The starting design was an antibody Fv modelled against a bacterial 2OG-Fe(II) oxygenase, with its heavy-chain CDR3 lying along a strand of the enzyme and its other heavy-chain loops resting on a helix.

Target: MVNVRQQWIMWSGQVSEDLIDAIIKEAGPTKNAETFNSQEEVRSSQVAWLTRVPWVLDMLYHYVDFANQAAFKANIYKKADIQYTEYHAEQKGHYGLHHDIDWNRNDGFDRKLSVTIQLSDPSDYEGGLFEFTEVESPEKDACKAKGTVLVFPSYLTHKVNPVTKGTRKSLVAWFEGPKWV

Starting design: VH: QVQLLESGGKLVKPGGSLRLSCAASGFTFDDYYMIWIRQAPGKGLEWISYIGFNGSSIIYADSLMGRFTISRDNAKNSLYLQMNSLRTEDTAVYYCARAELVIRGGEALSLLLDHWGQGTLVTVSS VL: DIVMTQSPLSLPVTPGEPASISCRSSQSLVNYAGYNILEWYLQKPGQSPQLLIYLASQRASGVPDRFSGSGSGTDFTLKISRVEAEDAGVYYCMQLYFGPGTFGGGTKVEIK

Predicted structure:
């Protein structure tokens, strides 16, 4: 039988309320996301960086390592930039179509696998849906569920649609490895 | 033919240390999470720990309090459990098990303990 | 840790009669896609445990169809429609949806 490649792996509603609260507490105050030349059309969000927080890296790596061995088989290190993100309706919080790889990067690393965790209750916001374009997107209700973990190859094009009411909170990380071959 | 063979169980005095091994064959060892479970005489099953494919993604039962260390050597198709500061309540048959991943429509759902070894007896007694 | 509570502790059964075993978890084991992430294992006398049921209701390979699982959320049931002598042993429910994993205390099925 031919095995169909999984394009992403998801754990619906997996992360507990207590752990979500700990992540948000660790993040602390947020700031406007910095964009090159203040290109708000591409992204509008509030962020805090958790890159140097070891327990957060460990928790994320658990899911990324699992998904990688089950589906992607990418060559990755336990190394990631980690960002807490808020998308506010007041700012039309969104992230336009993009992928997570800088193909012109020249320091010997590439982003390989991206992971997101949905941190807010679906009732706290409207809009803000995560979507892929090149592959079928996850089922909407599962993807929106508080505590959902989604892992996918960093080359997949995706977006966060504008938040139209309330605030969507997420944790995102970009795991790195040697350059893509 | 999937086989899991535990070894290393013996009589040990309280406070002592012991290392258990589980030799795997008949499948691609690197593709599976591995799990230790124990069963005290006349008692039920107690989940101990699992370890992910490349030796990371480790979780322990809270009751172990940092006394046990799980590890694996994929080149030798072997799983290990290092047990330190042993207590009489650690007396049990120790099983290793292979965990099959269940994914449905992109959803990661469960780890199934689809194959178990025969167990190795650890007795902690003065 | 998630507490898994089984009842009864012991279940004597006459061959050919049905048997029913209950398992209750301290937290819901259903995910948002509707899967109930609960497993049942059987340990026959003198043997290692074997997988019977996964995802609350799916029989593992080689398990006879007299075994069925049901339930949702926190309450789960394993039924044996007509108990046979080979069904004697201790039945355990188990979750590994929330780490660390936990087993129920077991239900000993005895053939009268």
């Amino acid at each position: 039988m031919v095995n169909v490649r999984q394009q992403w792996i998801m754990w619906s509603g997996q992360v507990s309320e207590d752990l979500i609260d700990a992540i948000i507490k660790e993040a602390g105050p947020t700031k406007n996301a910095e964009t090159f030349n203040s290109q708000e059309e591409v992204r509008s969000s509030q962020v805090a960086w958790l890159t140097r927080v070891p327990w957060v890296l460990d928790m994320l790596y658990h899911y990324v390592d699992f998904a990688n061995q089950a589906a992607f088989k990418a060559n990755i290190y336990k190394k990631a930039d980690i960002q807490y993100t808020e998308y506010h309706a007041e700012q039309k919080g969104h992230y336009g179509l993009h992928h997570d790889i800088d193909w012109n990067r020249n320091d010997g690393f590439d982003r390989k696998l991206s992971v997101t965790i949905q941190l807010s209750d679906p009732s706290d916001y409207e809009g803000g849906l995560f979507e892929f374009t090149e592959v079928e997107s996850p089922e909407k209700d599962a993807c929106k569920a508080k505590g959902t973990v989604l892992v996918f190859p960093s080359y997949l094009t995706h977006k966060v649609n504008p938040v139209t009411k309330g605030t969507r909170k997420s944790l995102v990380a970009w795991f790195e490895g040697p350059k893509w071959v | 033919q999937v086989q899991l063979l535990e070894s290393g169980g013996k009589l040990v005095k309280p406070g002592g240390s012991l290392r258990l091994s589980c030799a795997a064959s008949g499948f691609t060892f690197d593709d599976y999470y591995m799990i230790w479970i124990r069963q005290a005489p006349g008692k039920g099953l107690e989940w101990i720990s699992y370890i992910g494919f490349n030796g990371s993604s480790i979780i322990y039962a809270d009751s172990l309090m940092g006394r046990f260390t799980i590890s694996r050597d994929n080149a030798k198709n072997s799983l290990y459990l290092q047990m330190n500061s042993l207590r009489t309540e650690d007396t049990a048959v120790y099983y290793c098990a292979r965990a099959e991943l269940v994914i449905r429509g992109g959803e990661a759902l469960s780890l199934l303990l689809d194959h178990w070894g025969q167990g190795t007896l650890v007795t902690v007694s003065s | 840790d998630i507490v898994m509570t089984q009842s009864p502790l012991s279940l004597p059964v006459t061959p050919g009669e049905p048997a029913s075993i209950s398992c209750r978890s301290s937290q819901s084991l259903v995910n948002y896609a509707g899967y109930n992430i609960l497993e049942w294992y059987l340990q026959k006398p003198g043997q290692s445990p074997q997988l019977l049921i996964y995802l609350a209701s799916q029989r593992a390979s080689g398990v006879p169809d007299r075994f069925s699982g049901s339930g949702s959320g926190t309450d789960f049931t394993l039924k044996i429609s007509r108990v046979e002598a080979e069904d004697a042993g201790v039945y355990y429910c188990m979750q590994l949806y929330f780490g660390p994993g936990t087993f129920g205390g077991g239900t000993k099925v005895e053939i009268k």

Numbering is sequential along each chain; H: and L: mark the antibody's heavy and light chains, and residues without a prefix belong to the target. All structures and outcomes here were computed, and none was confirmed by experiment.

At the strand, H:Gly106 and H:Ala108 formed backbone-to-backbone hydrogen bonds with Met10, while H:Glu107 and L:Tyr97 bonded to Ser12 just beyond it. At the helix, H:Tyr33, H:Phe53 and H:Leu101 gathered around Phe66, H:Ser57 lay against His62, and H:Asn54 bonded to Asp65. Each candidate was made from the best design so far, the parent, and compared with it.

The first candidate combined H:G106M, H:E107W and L:Y97V, replacing a glycine paired with Met10 and both partners of Ser12. Predicted affinity fell steeply, and no reliable pose emerged. Bulky residues may have crowded the strand pairing just as the bonds to Ser12 were removed, though no one swap could be blamed.

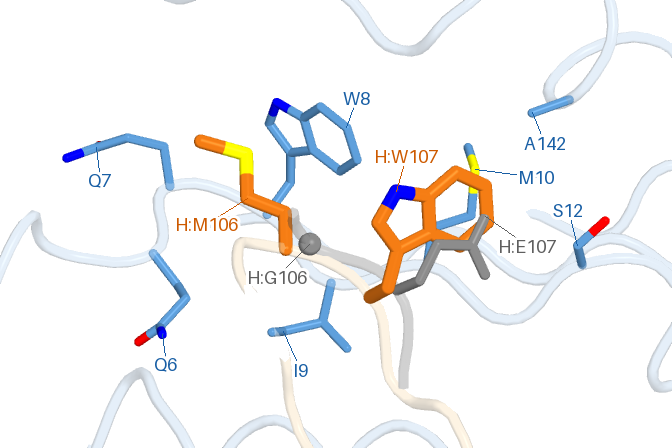
H:G106M and H:E107W near target Trp8, Met10 and Ser12, with old side chains in gray, new ones in orange and target residues in blue. These views use one predicted model apiece and draw its polar contacts as dashes; the text follows the consensus of the predictions, so the two can differ.

L:Y97F removed the hydroxyl from the tyrosine that bonded to the backbone of Ser12. This candidate outperformed the starting design in silico and became the parent. The phenylalanine packed against Trp11, and neighboring L:Phe98 gained His62 and Tyr63, while H:Phe53 lost its packing on Phe66 and H:Ser57 eased away from His62. Nonpolar packing in this aromatic patch was apparently worth more than the hydrogen bond.

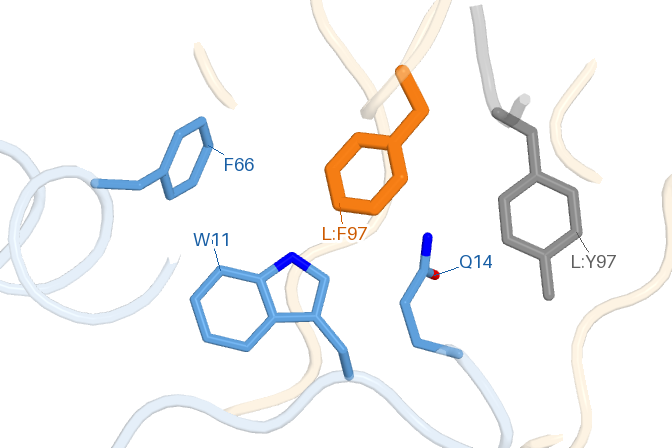
L:Y97F near target Trp11, Gln14 and Phe66, with the old binder laid onto the new pose.

In this parent H:Asn54 only grazed Gln69, and H:N54Q lengthened it while keeping the amide. Predicted affinity held about level, so the parent stayed. Glutamine also just brushed Gln69, suggesting that the extra reach found nothing useful.

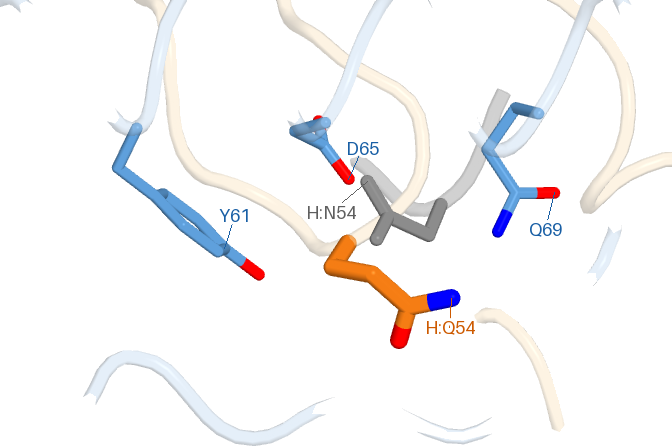
H:N54Q near target Tyr61, Asp65 and Gln69.

L:Y32M put a flexible side chain in place of a ring that rested on Ser12, Ala142 and Ala145. The candidate was expected to bind about as well as the parent and was not kept. Methionine retained only Ser12, so the packing on the alanines probably contributed little.

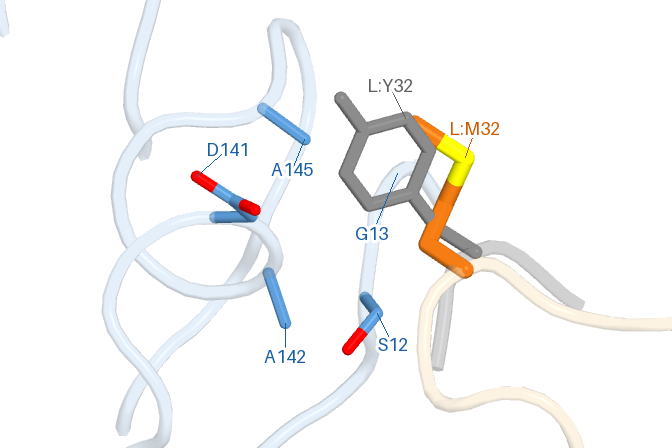
L:Y32M near target Ser12, Ala142 and Ala145.

Next came H:G105R, L:Y54N and L:F98Y. The glycine had skimmed Gln6 and Trp8, the framework tyrosine had no steady contact, and L:Phe98 sat among Trp11, His62, Tyr63 and Phe66. Predicted affinity decreased. The arginine made only glancing contacts, the asparagine made no steady ones, and L:Tyr98 traded Tyr63 for Gln14. A hydroxyl may suit that aromatic pocket poorly, although the other swaps could share responsibility.

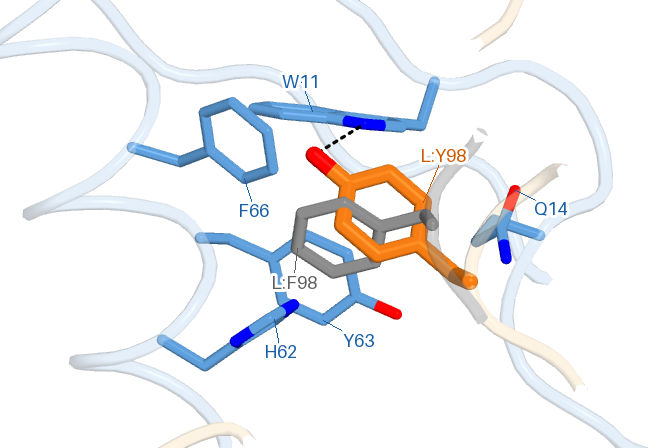
L:F98Y near target Trp11, Gln14, His62, Tyr63 and Phe66.

On its own, L:F98L exchanged the ring in that same pocket for a branched aliphatic side chain. It underperformed the parent by a wide margin in silico. Leucine touched the same residues, and H:Phe53 and H:Ser57 even recovered their earlier packing, so the contacts alone did not explain the drop. A flat ring probably fitted among the target's aromatics better than the smaller leucine could.

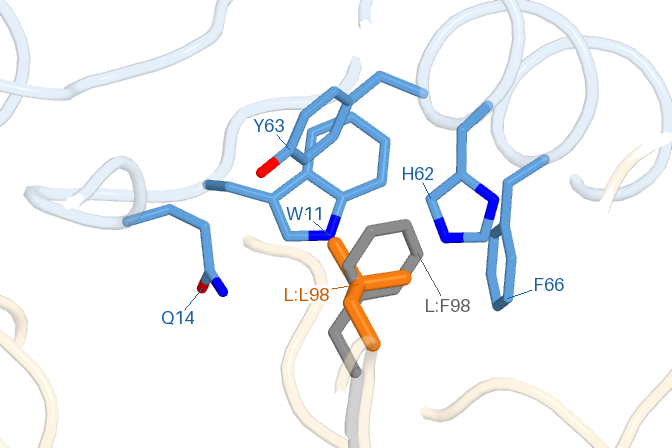
L:F98L near target Trp11, His62, Tyr63 and Phe66.

Another candidate joined L:F98L to H:I103R and L:Y32F, also altering the isoleucine that lay on Gln6 and Ile9 and the tyrosine beside Ser12. It was expected to be a much weaker binder, and its placement was uncertain. The leucine had already been costly alone, and a charge beside nonpolar Ile9 may have added to the trouble.

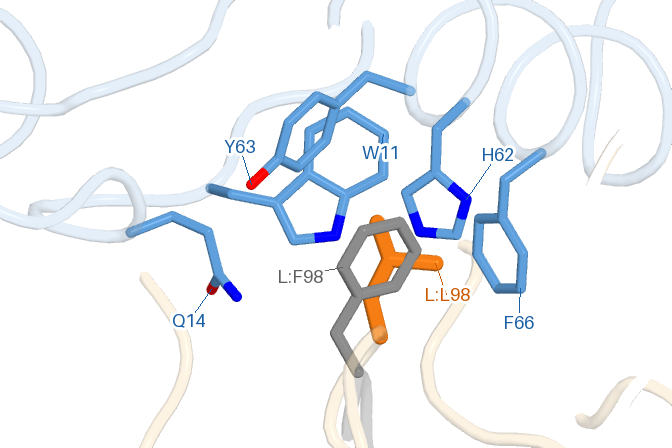
L:F98L with target Trp11, Gln14, His62, Tyr63 and Phe66.

H:Y33S, H:N54Y and H:I103L changed a ring packed on Phe66, the asparagine near Gln69, and the isoleucine on Gln6 and Ile9. Predicted affinity fell. The leucine preserved its predecessor's contacts, and the new tyrosine both packed on and bonded to Gln69. However, the serine hardly reached Phe66, and H:Ser56 lost a hydrogen bond to Asp65. Those losses plausibly outweighed the gains, which included new packing on Tyr61 and His62.

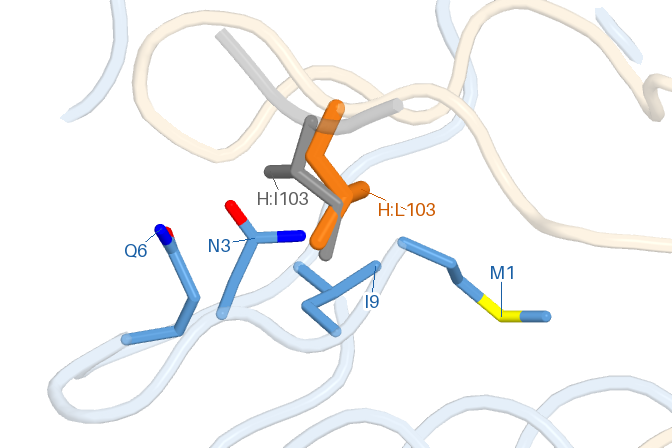
H:I103L near target Gln6 and Ile9.

H:V102L and H:G105A, at positions with little or no target contact, were then combined with L:F98L in the aromatic pocket. The result was a weaker predicted binder than the parent. Neither heavy-chain swap added contacts, while L:Leu98 kept the pocket residues and also reached Gln14. The missing ring was again the likely cost, though the contacts did not clearly show why the decrease was smaller than with L:F98L alone.

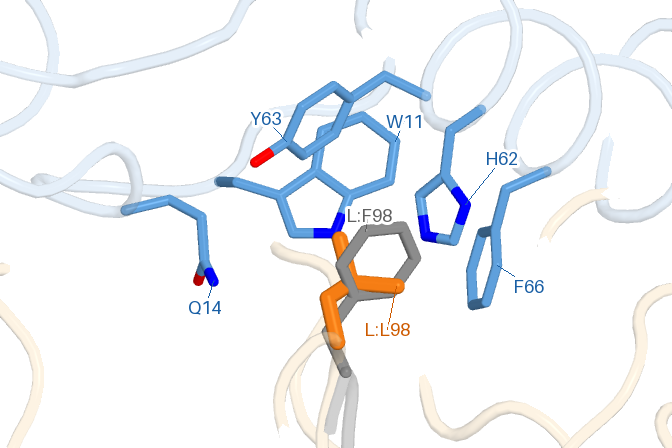
L:F98L beside target Trp11, Gln14, His62, Tyr63 and Phe66.

H:E107K reversed the charge of the glutamate that bonded to both the backbone and the side chain of Ser12. Predicted affinity decreased sharply, and the complex could not be modelled with confidence. A carboxylate accepts hydrogen bonds, which lysine's amine cannot do, so this swap probably removed an anchor. The earlier tryptophan at this position lacked that chemistry too.

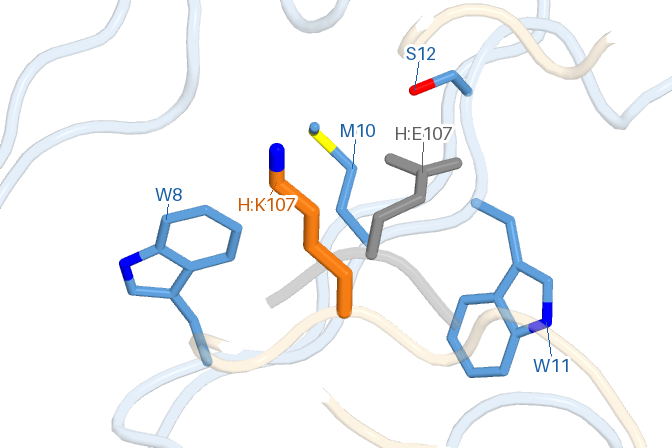
H:E107K near target Met10, Trp11 and Ser12, with the variant laid onto the earlier design's pose.

H:Y33Q, H:S57R and L:Y54V replaced the ring on Phe66, a serine lightly touching His62 and Asp65, and the framework tyrosine with no steady contact. In silico, the candidate underperformed. The glutamine packed on Ala70 instead, the arginine lay across Phe66 and Gln69, and the valine stayed out of the interface. New bonds to Gln69 and Lys73 appeared, but H:Ser56 lost Asp65. As with the earlier serine, giving up the ring at H:33 may have hurt.

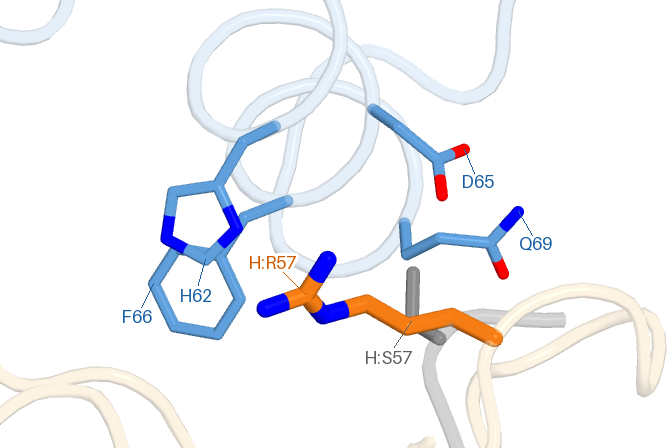
H:S57R near target His62, Asp65, Phe66 and Gln69, with the old binder laid onto the new pose.

H:F53Y, H:S57F and H:V102P altered the ring on Gln69 and Ala70, the serine near His62 and Asp65, and a valine without steady contact. Predicted affinity went down. H:Tyr53 packed on Phe66 and Gln69 and H:Phe57 on His62, but L:Phe97 lost Trp11, L:Phe98 lost His62, and H:Ser56 lost Asp65. Extra bulk against the helix may have shifted the antibody at the light chain's expense.

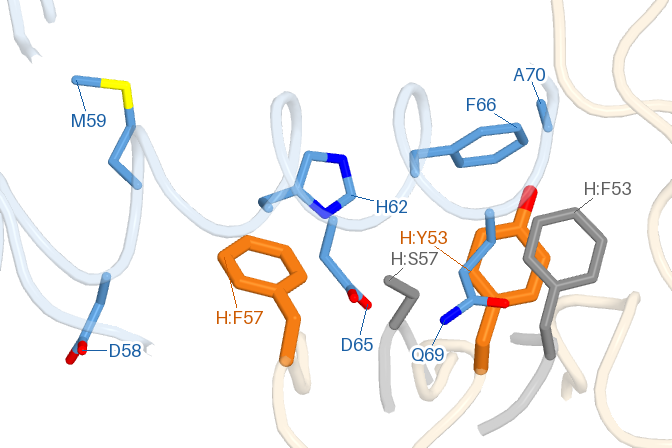
H:F53Y and H:S57F near target His62, Asp65, Phe66, Gln69 and Ala70.

H:S57H, H:G106I and H:A108W enlarged that same serine and both residues paired with Met10; the glycine also bonded to Gln6, and the alanine packed on Trp11. A far weaker binder was predicted, with no dependable pose. Backbone pairing requires a close approach, which large side chains could have obstructed, though their separate effects were unknown.

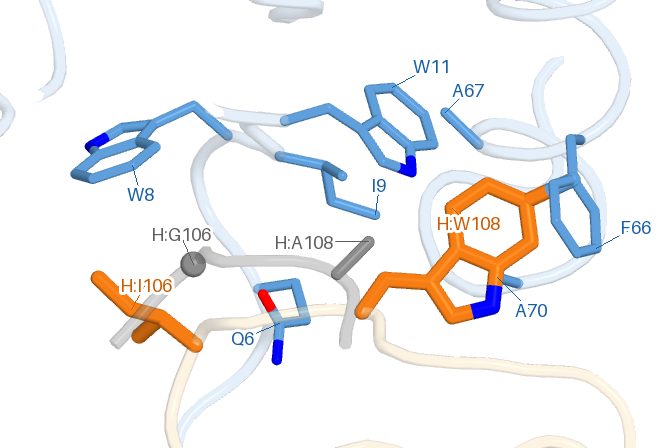
H:A108W and H:G106I near target Gln6, Ile9, Trp11 and Phe66.

H:S56Q, H:S57Y and H:G105R replaced the serine bonded to Asp65, its neighbor near His62, and the glycine skimming Gln6 and Trp8. Predicted affinity fell a long way, and the model found no convincing arrangement. That left no contacts to interpret, but the larger residues may have kept heavy-chain CDR2 off the helix.

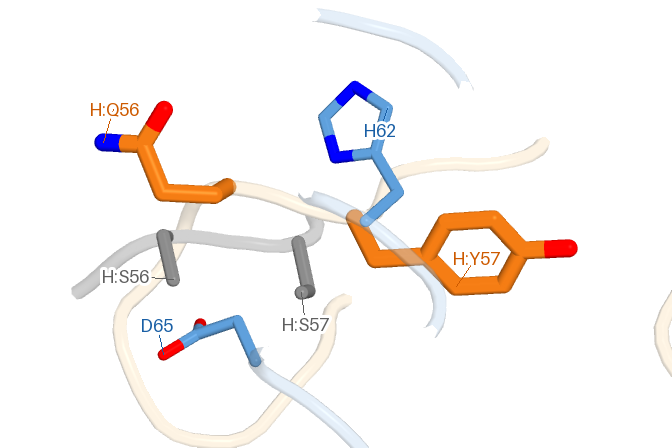
H:S57Y and H:S56Q near target His62 and Asp65.

H:Y33F, H:F53A and H:N54D changed the tyrosine on Phe66, the phenylalanine on Gln69 and Ala70, and the asparagine grazing Gln69. Predicted affinity rose substantially, making this the new parent. H:Phe33 now spanned Phe66, Gln69 and Ala70, and H:Tyr50 joined it on Phe66. H:Ala53 and H:Asp54 made backbone hydrogen bonds with Gln69, H:Ser56 also bonded to it, and H:Ser57 bonded to Asp65. Removing the ring at H:53 may have let the loop settle closer, but the gain belonged to the swaps as a group.

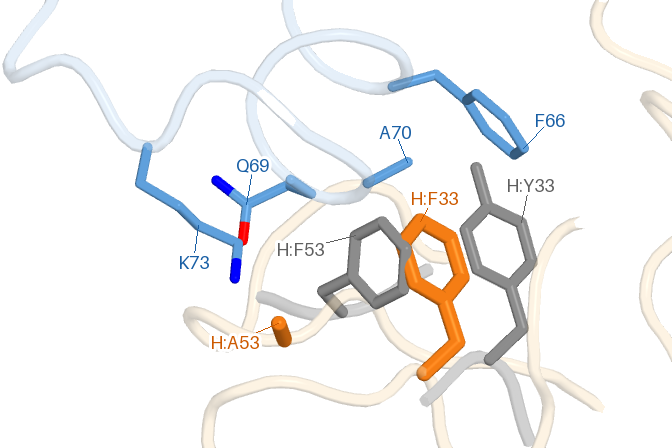
H:Y33F and H:F53A near target Phe66, Gln69, Ala70 and Lys73.

H:S56G, H:L101V and L:Y32G trimmed the serine bonded to Asp65 and Gln69, the leucine on Phe66, and the tyrosine on Ser12, Asp141, Ala142 and Ala145. The candidate outperformed its parent in silico and was kept. H:Gly56 and neighboring H:Gly55 made backbone bonds with Gln69, H:Val101 covered Phe66 and Ala70, and L:Gly32 paired with the backbone of Ser12. H:Asp30 gained a bond to Lys73, although H:Ser57 gave up some hydrogen bonding to the helix. Together, the smaller residues probably allowed a closer backbone fit.

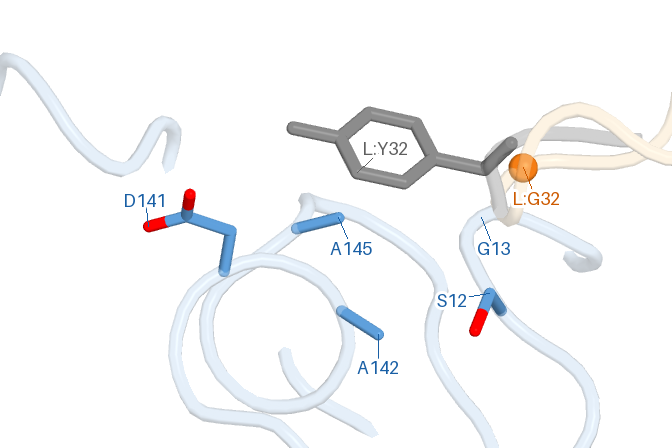
L:Y32G near target Ser12, Asp141, Ala142 and Ala145.

That candidate was the best overall, with a confidently modelled interface and a predicted affinity far above the start. It carried H:Y33F, H:F53A, H:N54D, H:S56G, H:L101V, L:Y32G and L:Y97F.

Final design: VH: QVQLLESGGKLVKPGGSLRLSCAASGFTFDDYFMIWIRQAPGKGLEWISYIGADGGSIIYADSLMGRFTISRDNAKNSLYLQMNSLRTEDTAVYYCARAEVVIRGGEALSLLLDHWGQGTLVTVSS VL: DIVMTQSPLSLPVTPGEPASISCRSSQSLVNGAGYNILEWYLQKPGQSPQLLIYLASQRASGVPDRFSGSGSGTDFTLKISRVEAEDAGVYYCMQLFFGPGTFGGGTKVEIK

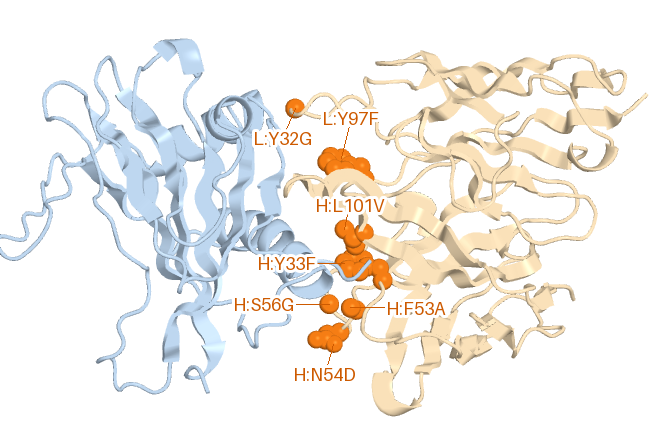
The whole final complex, with the target in pale blue, the binder in pale orange and side chains that differ from the start as orange spheres.

Along this target's strand, the predictions favored small residues at H:106 and H:108 for pairing with Met10, a nonpolar side chain at H:103 against Ile9, and glutamate at H:107 for Ser12. They favored phenylalanine at L:97 against Trp11, and at L:98 among Trp11, His62, Tyr63 and Phe66; single swaps supported these two choices and the glutamate. L:32 did not need a ring.

On the helix, where the evidence came mostly from combined swaps, the predictions favored phenylalanine at H:33 and a compact hydrophobic residue at H:101 over Phe66 and Ala70. Small residues from H:53 to H:57 brought that loop's backbone up to Gln69 and Asp65, and H:Asp31 formed a salt bridge with Lys73 in the final model. The things to avoid, by these predictions, were a positive charge at H:107, leucine at L:98 and, less certainly, loss of the ring at H:33 or added bulk at H:56, H:57, H:106 and H:108.